Designing a minibinder against a lambda replication protein O domain

The target is a bacteriophage lambda replication protein O N-terminal domain-containing protein from a marine sediment metagenome, and the sequence may be one domain of it: MSWVKLDDNFAGHRKVLAAGLEAAWLHIEGLCYCAQQETDGAILDAALVKLTQFSKPKAERLAVRLVEVGLWERNGAGWLIHDYLDYNPSKKELEARRETKRRAGQAGGLSKQAGRERELANG

The starting design is a minibinder of 70 residues: NDNPDPEESREKARRLVEASSDAEASLKEYAGKAKTYKGRMQLAFYLLEAAEENGRFEEYLKVILRYIAQ

Backbone model:
Amino acid sequence: MSWVKLDDNFAGHRKVLAAGLEAAWLHIEGLCYCAQQETDGAILDAALVKLTQFSKPKAERLAVRLVEVGLWERNGAGWLIHDYLDYNPSKKELEARRETKRRAGQAGGLSKQAGRERELANG
Amino acid sequence: NDNPDPEESREKARRLVEASSDAEASLKEYAGKAKTYKGRMQLAFYLLEAAEENGRFEEYLKVILRYIAQ
């Protein structure tokens, strides 16, 4: 079970409070999107409109507000949740966890093929 | 209905926040019963809105992040 964490040190907590209700909610929607889509905190402009309950112009104003308070950064054609990987696992880490669980399930059920599977797992 | 009339949902959230000192229980009781992810998000937003009106914004924000972002 992975957690999407708000930065709960004093400075990060204050930023969320300063952002206001709707901007804080957009931030929550963004965190959930990045965790589900494993984007390492990146949100493209096209994704912003689809991930939120807010209208396109409101979502864009709220994203700008999140940048102003330091929770998000503007990054080319999209946005980046500031310090996302400090609090959340990367896509690479999540893929590694899934591979570990996959091998454990295979080992439990496919012991007769251990030699071949070991060769594939090391390749 | 996962997503009933918005004004009824907001009023229900207000009553729940006003009546309960346990934000985690309130979230699970209200938003946790929604059948879809989008339904849970909408009901959780109503709870956060009510919490702000009741001076409990920080309390509910932390609980929501723990449970909704899964």

The site is mostly helical. The binder's third helix lies against target Leu21, Trp25, Glu29, Cys32 and Gln36. Its fourth helix meets target His13, Val16, Leu17, Leu21, Trp25 and Ile28, and reaches Trp3, Val4 and Leu6 near the N-terminus. All structures and outcomes here are computed predictions, and none has been measured in an experiment.

Each trial makes one or two mutations in the binder and is compared with the running best, which at first is the starting design.

Trial 1. Does the variant with tyrosine in place of Phe45 and phenylalanine in place of Leu65 enhance binding? Prediction: yes, by a large margin. Tyr45, on the third helix, rests on target Leu21 and Trp25 just as phenylalanine does. On the fourth helix, Phe65 keeps leucine's contacts with target Leu6 and Ile28 and adds Leu31. The larger ring may fill this hydrophobic patch more fully, but the mutations arrive together, so neither can take the credit alone. Both are carried forward in the new running best.

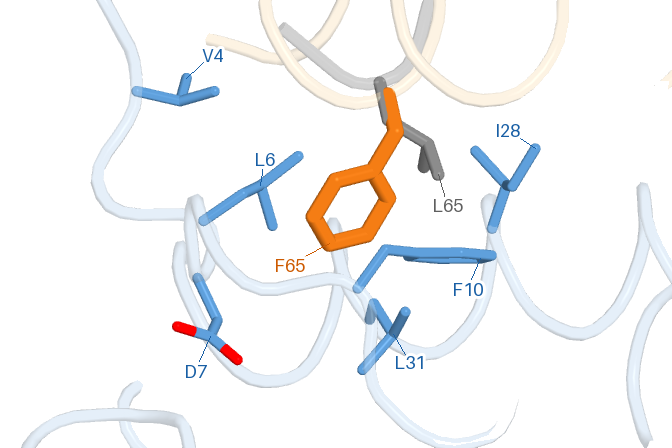
Phenylalanine (orange) in place of binder Leu65 (gray), with target residues in blue, including Leu6, Ile28 and Leu31. Dashes in these pictures mark polar contacts in a single prediction; a bond that most other predictions lack is treated as absent in the text.

Trial 2. Would leucine in place of Ala69 be a gain or a loss for binding? Prediction: neither one. Near the binder's C-terminus, alanine touches only target Val4. Leucine lies against Val4, Lys5 and Leu6, and its backbone hydrogen-bonds to those of Val4 and Lys5. Elsewhere, binder Tyr37 settles against target Cys32, while binder Met41 leaves target Glu29. The added contacts bring no clear benefit, and Ala69 stays.

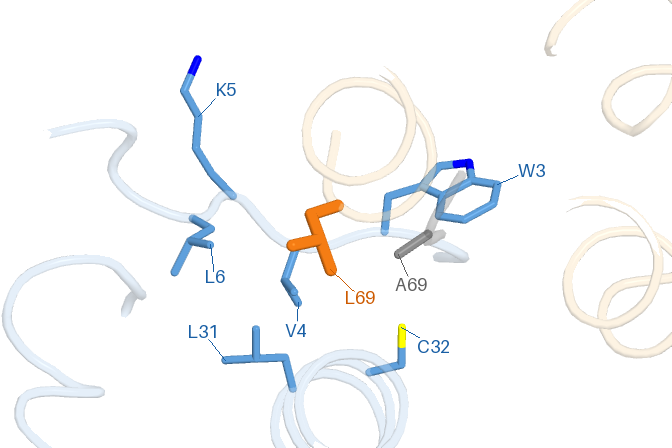
Leucine in place of binder Ala69 near target Val4, Lys5 and Leu6, with the earlier binder laid onto the new pose.

Trial 3. Does isoleucine in place of Leu48 hurt binding? Prediction: yes, binding suffers badly. Both side chains reach from the third helix to target Leu21 and Trp25, so the contacts alone do not explain the loss. Isoleucine branches closer to the backbone and favors helices less than leucine does, which may spoil a close fit. Leu48 is kept.

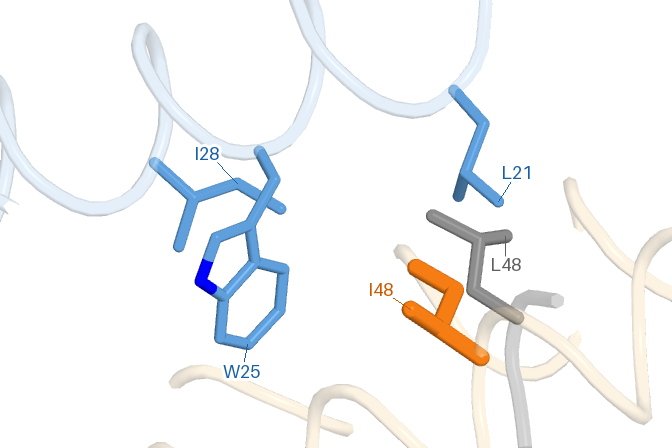
Isoleucine in place of binder Leu48, beside target Leu21, Trp25 and Ile28.

Trial 4. How would you characterise binding with isoleucine in place of Tyr45 and methionine in place of Glu58? Prediction: severely impaired. In the running best, Tyr45 covers target Leu21 and Trp25, and Glu58, on the fourth helix, leans on target Leu17. The variant cannot be placed on the target with confidence, so there are no reliable new contacts to read. Losing the ring, the negative charge or both could be responsible. Neither mutation is kept.

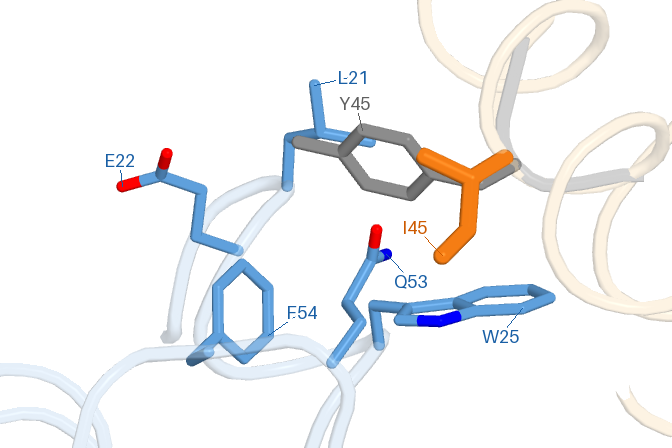
Isoleucine in place of binder Tyr45 near target Leu21 and Trp25, with the variant laid onto the earlier design's pose.

Trial 5. What impact does arginine in place of Leu48 have on binding strength? Prediction: it decreases sharply. Leucine sits against target Leu21 and Trp25, whereas the arginine variant finds no dependable pose. A long, charged side chain is probably a poor match for this nonpolar surface. Together with the isoleucine result, this suggests that the position needs leucine's shape as well as its hydrophobicity. The running best stands.

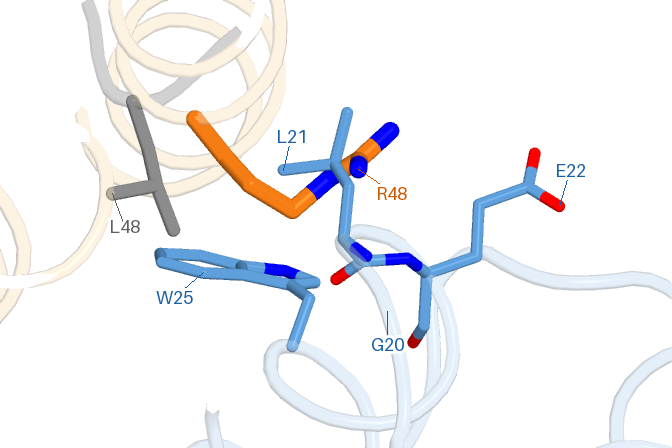
Arginine in place of binder Leu48 near target Leu21 and Trp25, with the variant laid onto the earlier design's pose.

Trial 6. Does the variant with glutamine in place of Tyr37 and leucine in place of Phe65 enhance binding? Prediction: no, it greatly reduces binding. Tyr37, on the third helix, only grazes target Cys32 and Gln36, and glutamine makes no consistent contact. Leu65 still meets target Leu6 and Ile28 but falls short of Leu31. This fits the idea that the ring at 65 matters, though the accompanying mutation at 37 prevents a firm conclusion. Both aromatic residues stay.

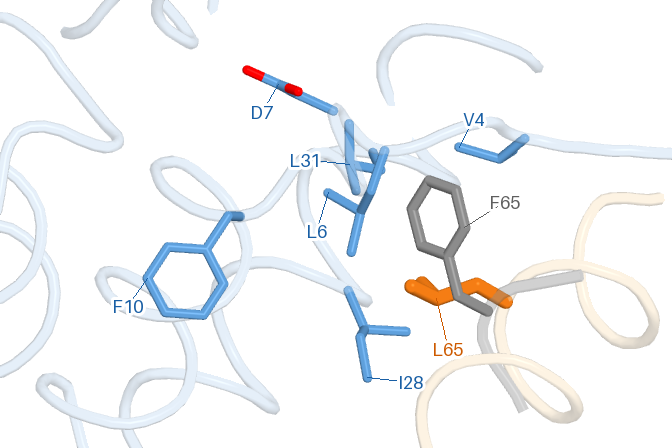
Leucine in place of binder Phe65, among target residues including Leu6, Ile28 and Leu31.

Trial 7. Would lysine in place of Tyr45 be a gain or a loss for binding? Prediction: a large loss. Tyrosine spans target Leu21 and Trp25, while lysine holds on to Trp25 alone. A narrow, flexible chain with a charged tip probably cannot cover the two residues as a flat ring does. Tyr45 is retained.

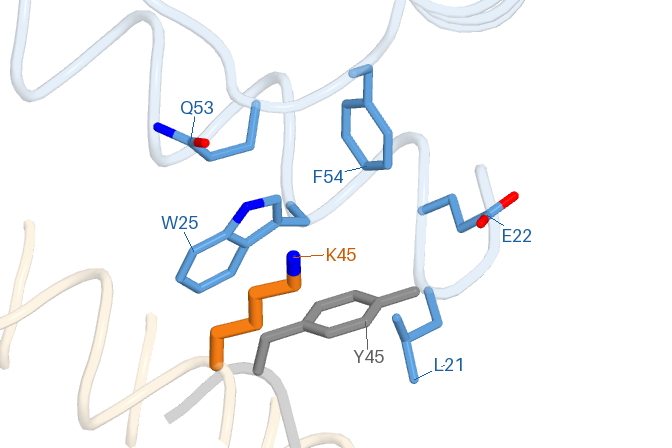
Lysine in place of binder Tyr45, with target Leu21, Glu22, Trp25, Gln53 and Phe54.

Trial 8. Does phenylalanine in place of Met41 hurt binding? Prediction: yes, heavily. Methionine, on the third helix, lies along target Trp25, Glu29 and Cys32. Phenylalanine touches all three and Ile28 as well, so lost contacts are not the explanation. Perhaps a rigid ring crowds a space that flexible methionine can follow. Met41 stays.

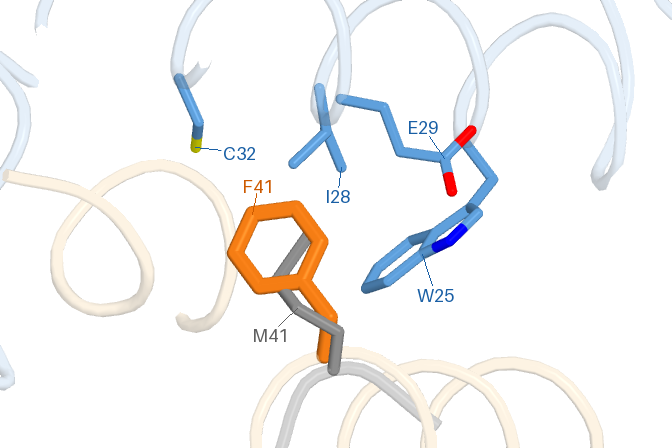
Phenylalanine in place of binder Met41, facing target Trp25, Ile28, Glu29 and Cys32.

Trial 9. How would you characterise binding with threonine in place of Glu58? Prediction: plainly impaired. Glutamate rests against target Leu17, which the shorter threonine only brushes. In the starting design, Glu58 also hydrogen-bonds to target His13, so both its reach and its carboxylate may be useful here. The mutation is dropped.

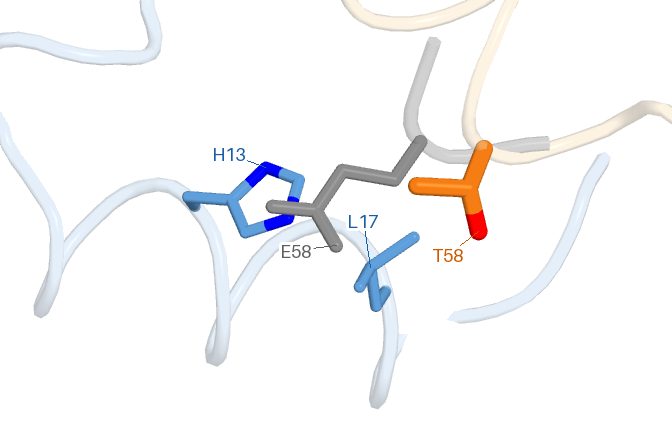
Threonine in place of binder Glu58, near target His13 and Leu17.

Trial 10. What impact does aspartate in place of Tyr45 have on binding strength? Prediction: it falls steeply. The binder adopts a different pose, in which Asp45 touches target Leu21 but no longer Trp25. A short, charged side chain seems a poor substitute for a ring on this hydrophobic surface, in keeping with the lysine and isoleucine variants. The running best is unchanged.

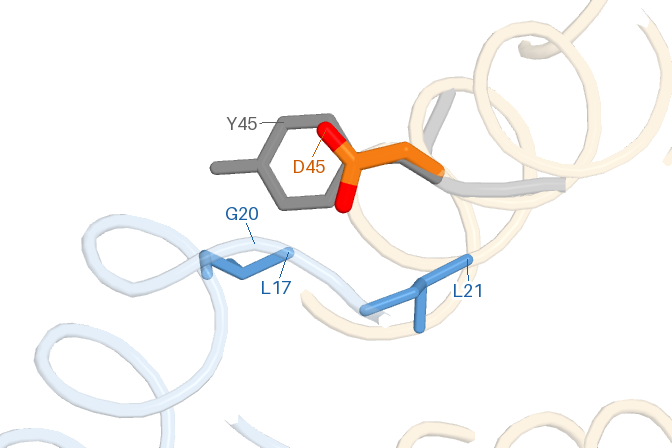
Aspartate in place of binder Tyr45 near target Leu17, Gly20 and Leu21, with the earlier binder laid onto the new pose.

Trial 11. Does the variant with alanine in place of Leu61 enhance binding? Prediction: no, it weakens binding greatly. Leucine extends from the fourth helix to target Val16, while alanine has no lasting contact with the target. Binder Met41 also loses target Glu29, and binder Leu48 loses target Trp25. Removing this bulk may leave a gap and loosen the seating of the neighboring helix. Leu61 is kept.

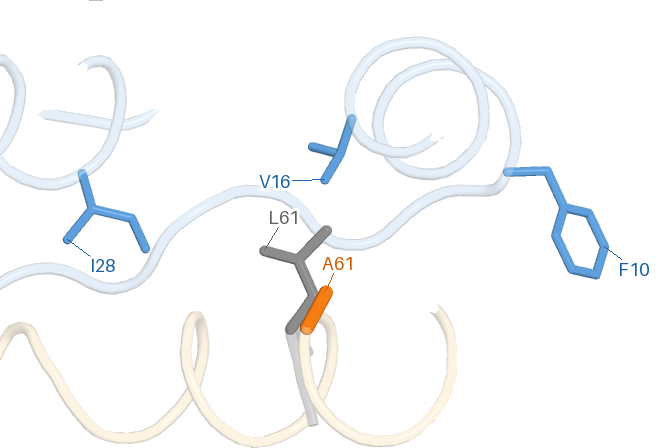
Alanine in place of binder Leu61, with target Phe10, Val16 and Ile28.

Trial 12. Would tyrosine in place of Glu52 be a gain or a loss for binding? Prediction: a clear gain. From the third helix, glutamate makes only glancing contact with target Leu21. Tyrosine packs against it, and binder Phe57 picks up target Gly20. An uncharged ring probably makes a better cover for the leucine than a carboxylate does. Tyr52 joins Tyr45 and Phe65 in the new running best.

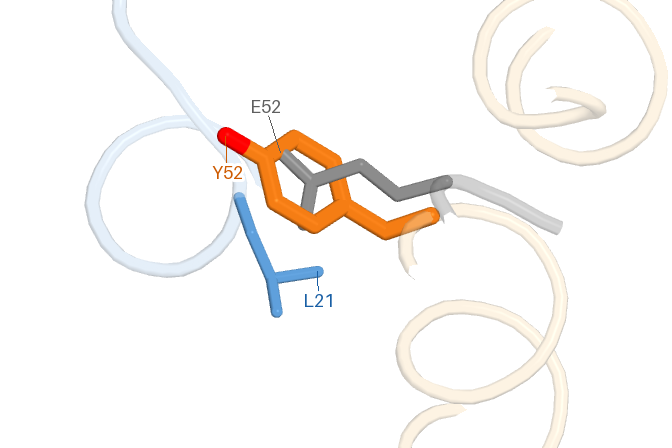
Tyrosine in place of binder Glu52, beside target Leu21.

Trial 13. Does arginine in place of Tyr52 hurt binding? Prediction: yes, binding suffers greatly. Arginine still reaches target Leu21, and binder Ile64 gains target Ile28. However, binder Phe57 loses target Gly20 and binder Phe65 loses target Leu6, which suggests a shift along the interface. Tyrosine outperforms side chains of either charge here, so a broad, neutral surface seems to be what counts. Tyr52 stays.

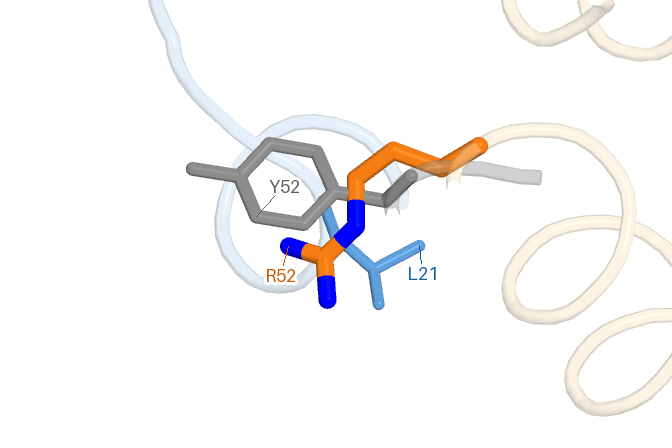
Arginine in place of binder Tyr52, beside target Leu21.

Trial 14. How would you characterise binding with isoleucine in place of Ala69? Prediction: essentially unchanged. Alanine now just skims target Trp3 and Val4, and isoleucine makes fuller contact with both. As with leucine, the extra packing has little effect, perhaps because the end of the helix and the target's N-terminus are too mobile to hold each other firmly. Ala69 remains.

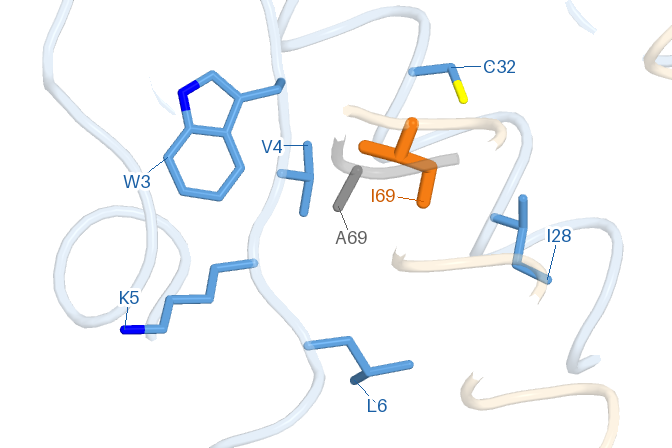
Isoleucine in place of binder Ala69, near target residues including Trp3 and Val4.

Trial 15. What impact do leucine in place of Glu49 and arginine in place of Glu58 have on binding strength? Prediction: it decreases sharply. Glu49, on the third helix, lies against target Leu21, and Glu58 against target Leu17. With both replaced, the binder's position becomes too uncertain to assign contacts. Reversing the charge near target His13 may contribute, but the effects of the two mutations cannot be separated. Both glutamates are kept.

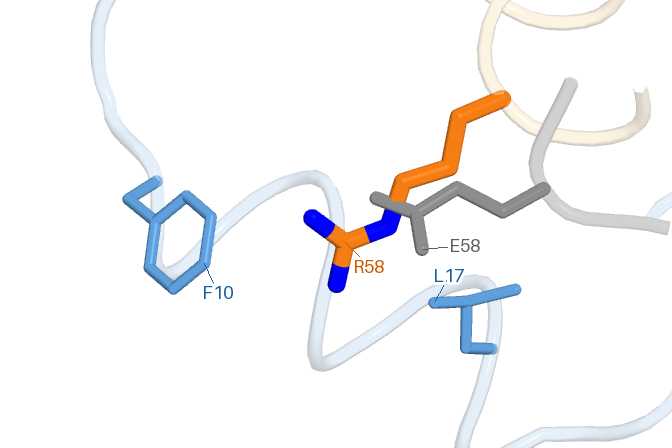
Arginine in place of binder Glu58, with target Phe10 and Leu17.

Trial 16. Does the variant with methionine in place of Ala44 enhance binding? Prediction: yes, clearly. Both residues face target Trp25 from the third helix, but methionine offers a longer, pliable side chain whose sulfur suits an aromatic neighbor. Binder Ile68 also gains contact with target Cys32. Fuller packing around the tryptophan is a plausible cause, and Met44 is carried forward.

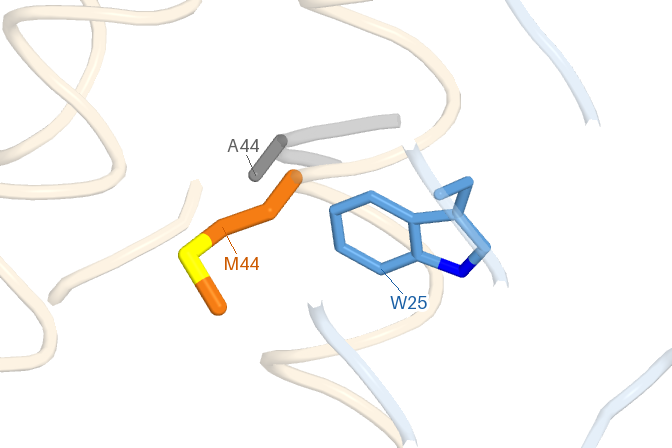
Methionine in place of binder Ala44, beside target Trp25.

The overall best is the design from trial 16, which differs from the start by Met44, Tyr45, Tyr52 and Phe65. It is predicted to bind far better than the starting design, and its interface is modelled with confidence.

Its sequence is: NDNPDPEESREKARRLVEASSDAEASLKEYAGKAKTYKGRMQLMYYLLEAAYENGRFEEYLKVIFRYIAQ

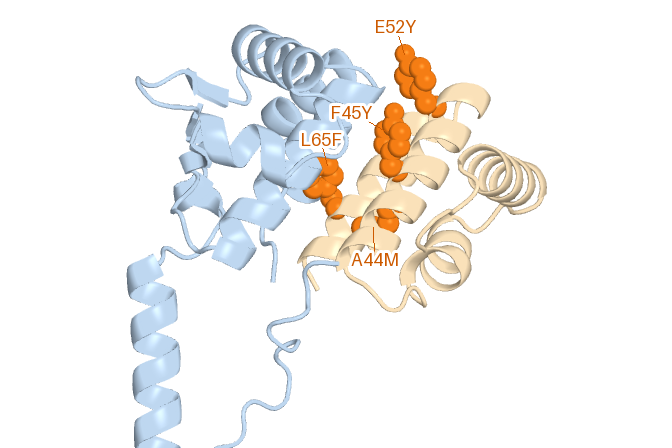
The whole final complex, with the target in pale blue, the binder in pale orange and the side chains that differ from the start as orange spheres.

What does this target want from a binder? The predictions favor close, largely nonpolar packing around target Leu21 and Trp25. On the binder's third helix, that means flexible methionines at 41 and 44, an aromatic ring at 45, leucine at 48 and tyrosine at 52. On the fourth helix, they favor leucine at 61, against target Val16 and Leu17. Phenylalanine at 65, which reaches target Leu6, Val16, Ile28 and Leu31, also belongs to the best design, though it is never tested alone.

Polar contacts border this core. The predictions favor keeping Glu58, which hydrogen-bonds to target His13 in the final model. There, binder Tyr37 also hydrogen-bonds to target Gln36 and binder Arg66 forms a salt bridge with target Asp7, but no trial isolates the value of these two.

The predictions argue against charged side chains at 45, 48 and 52, isoleucine at 48, phenylalanine at 41, and shortening the side chain at 58 or 61. Extra hydrophobic bulk at 69 makes little difference. Touching more target residues does not by itself improve predicted binding, which seems to depend on how well each side chain's shape and chemistry fit its place.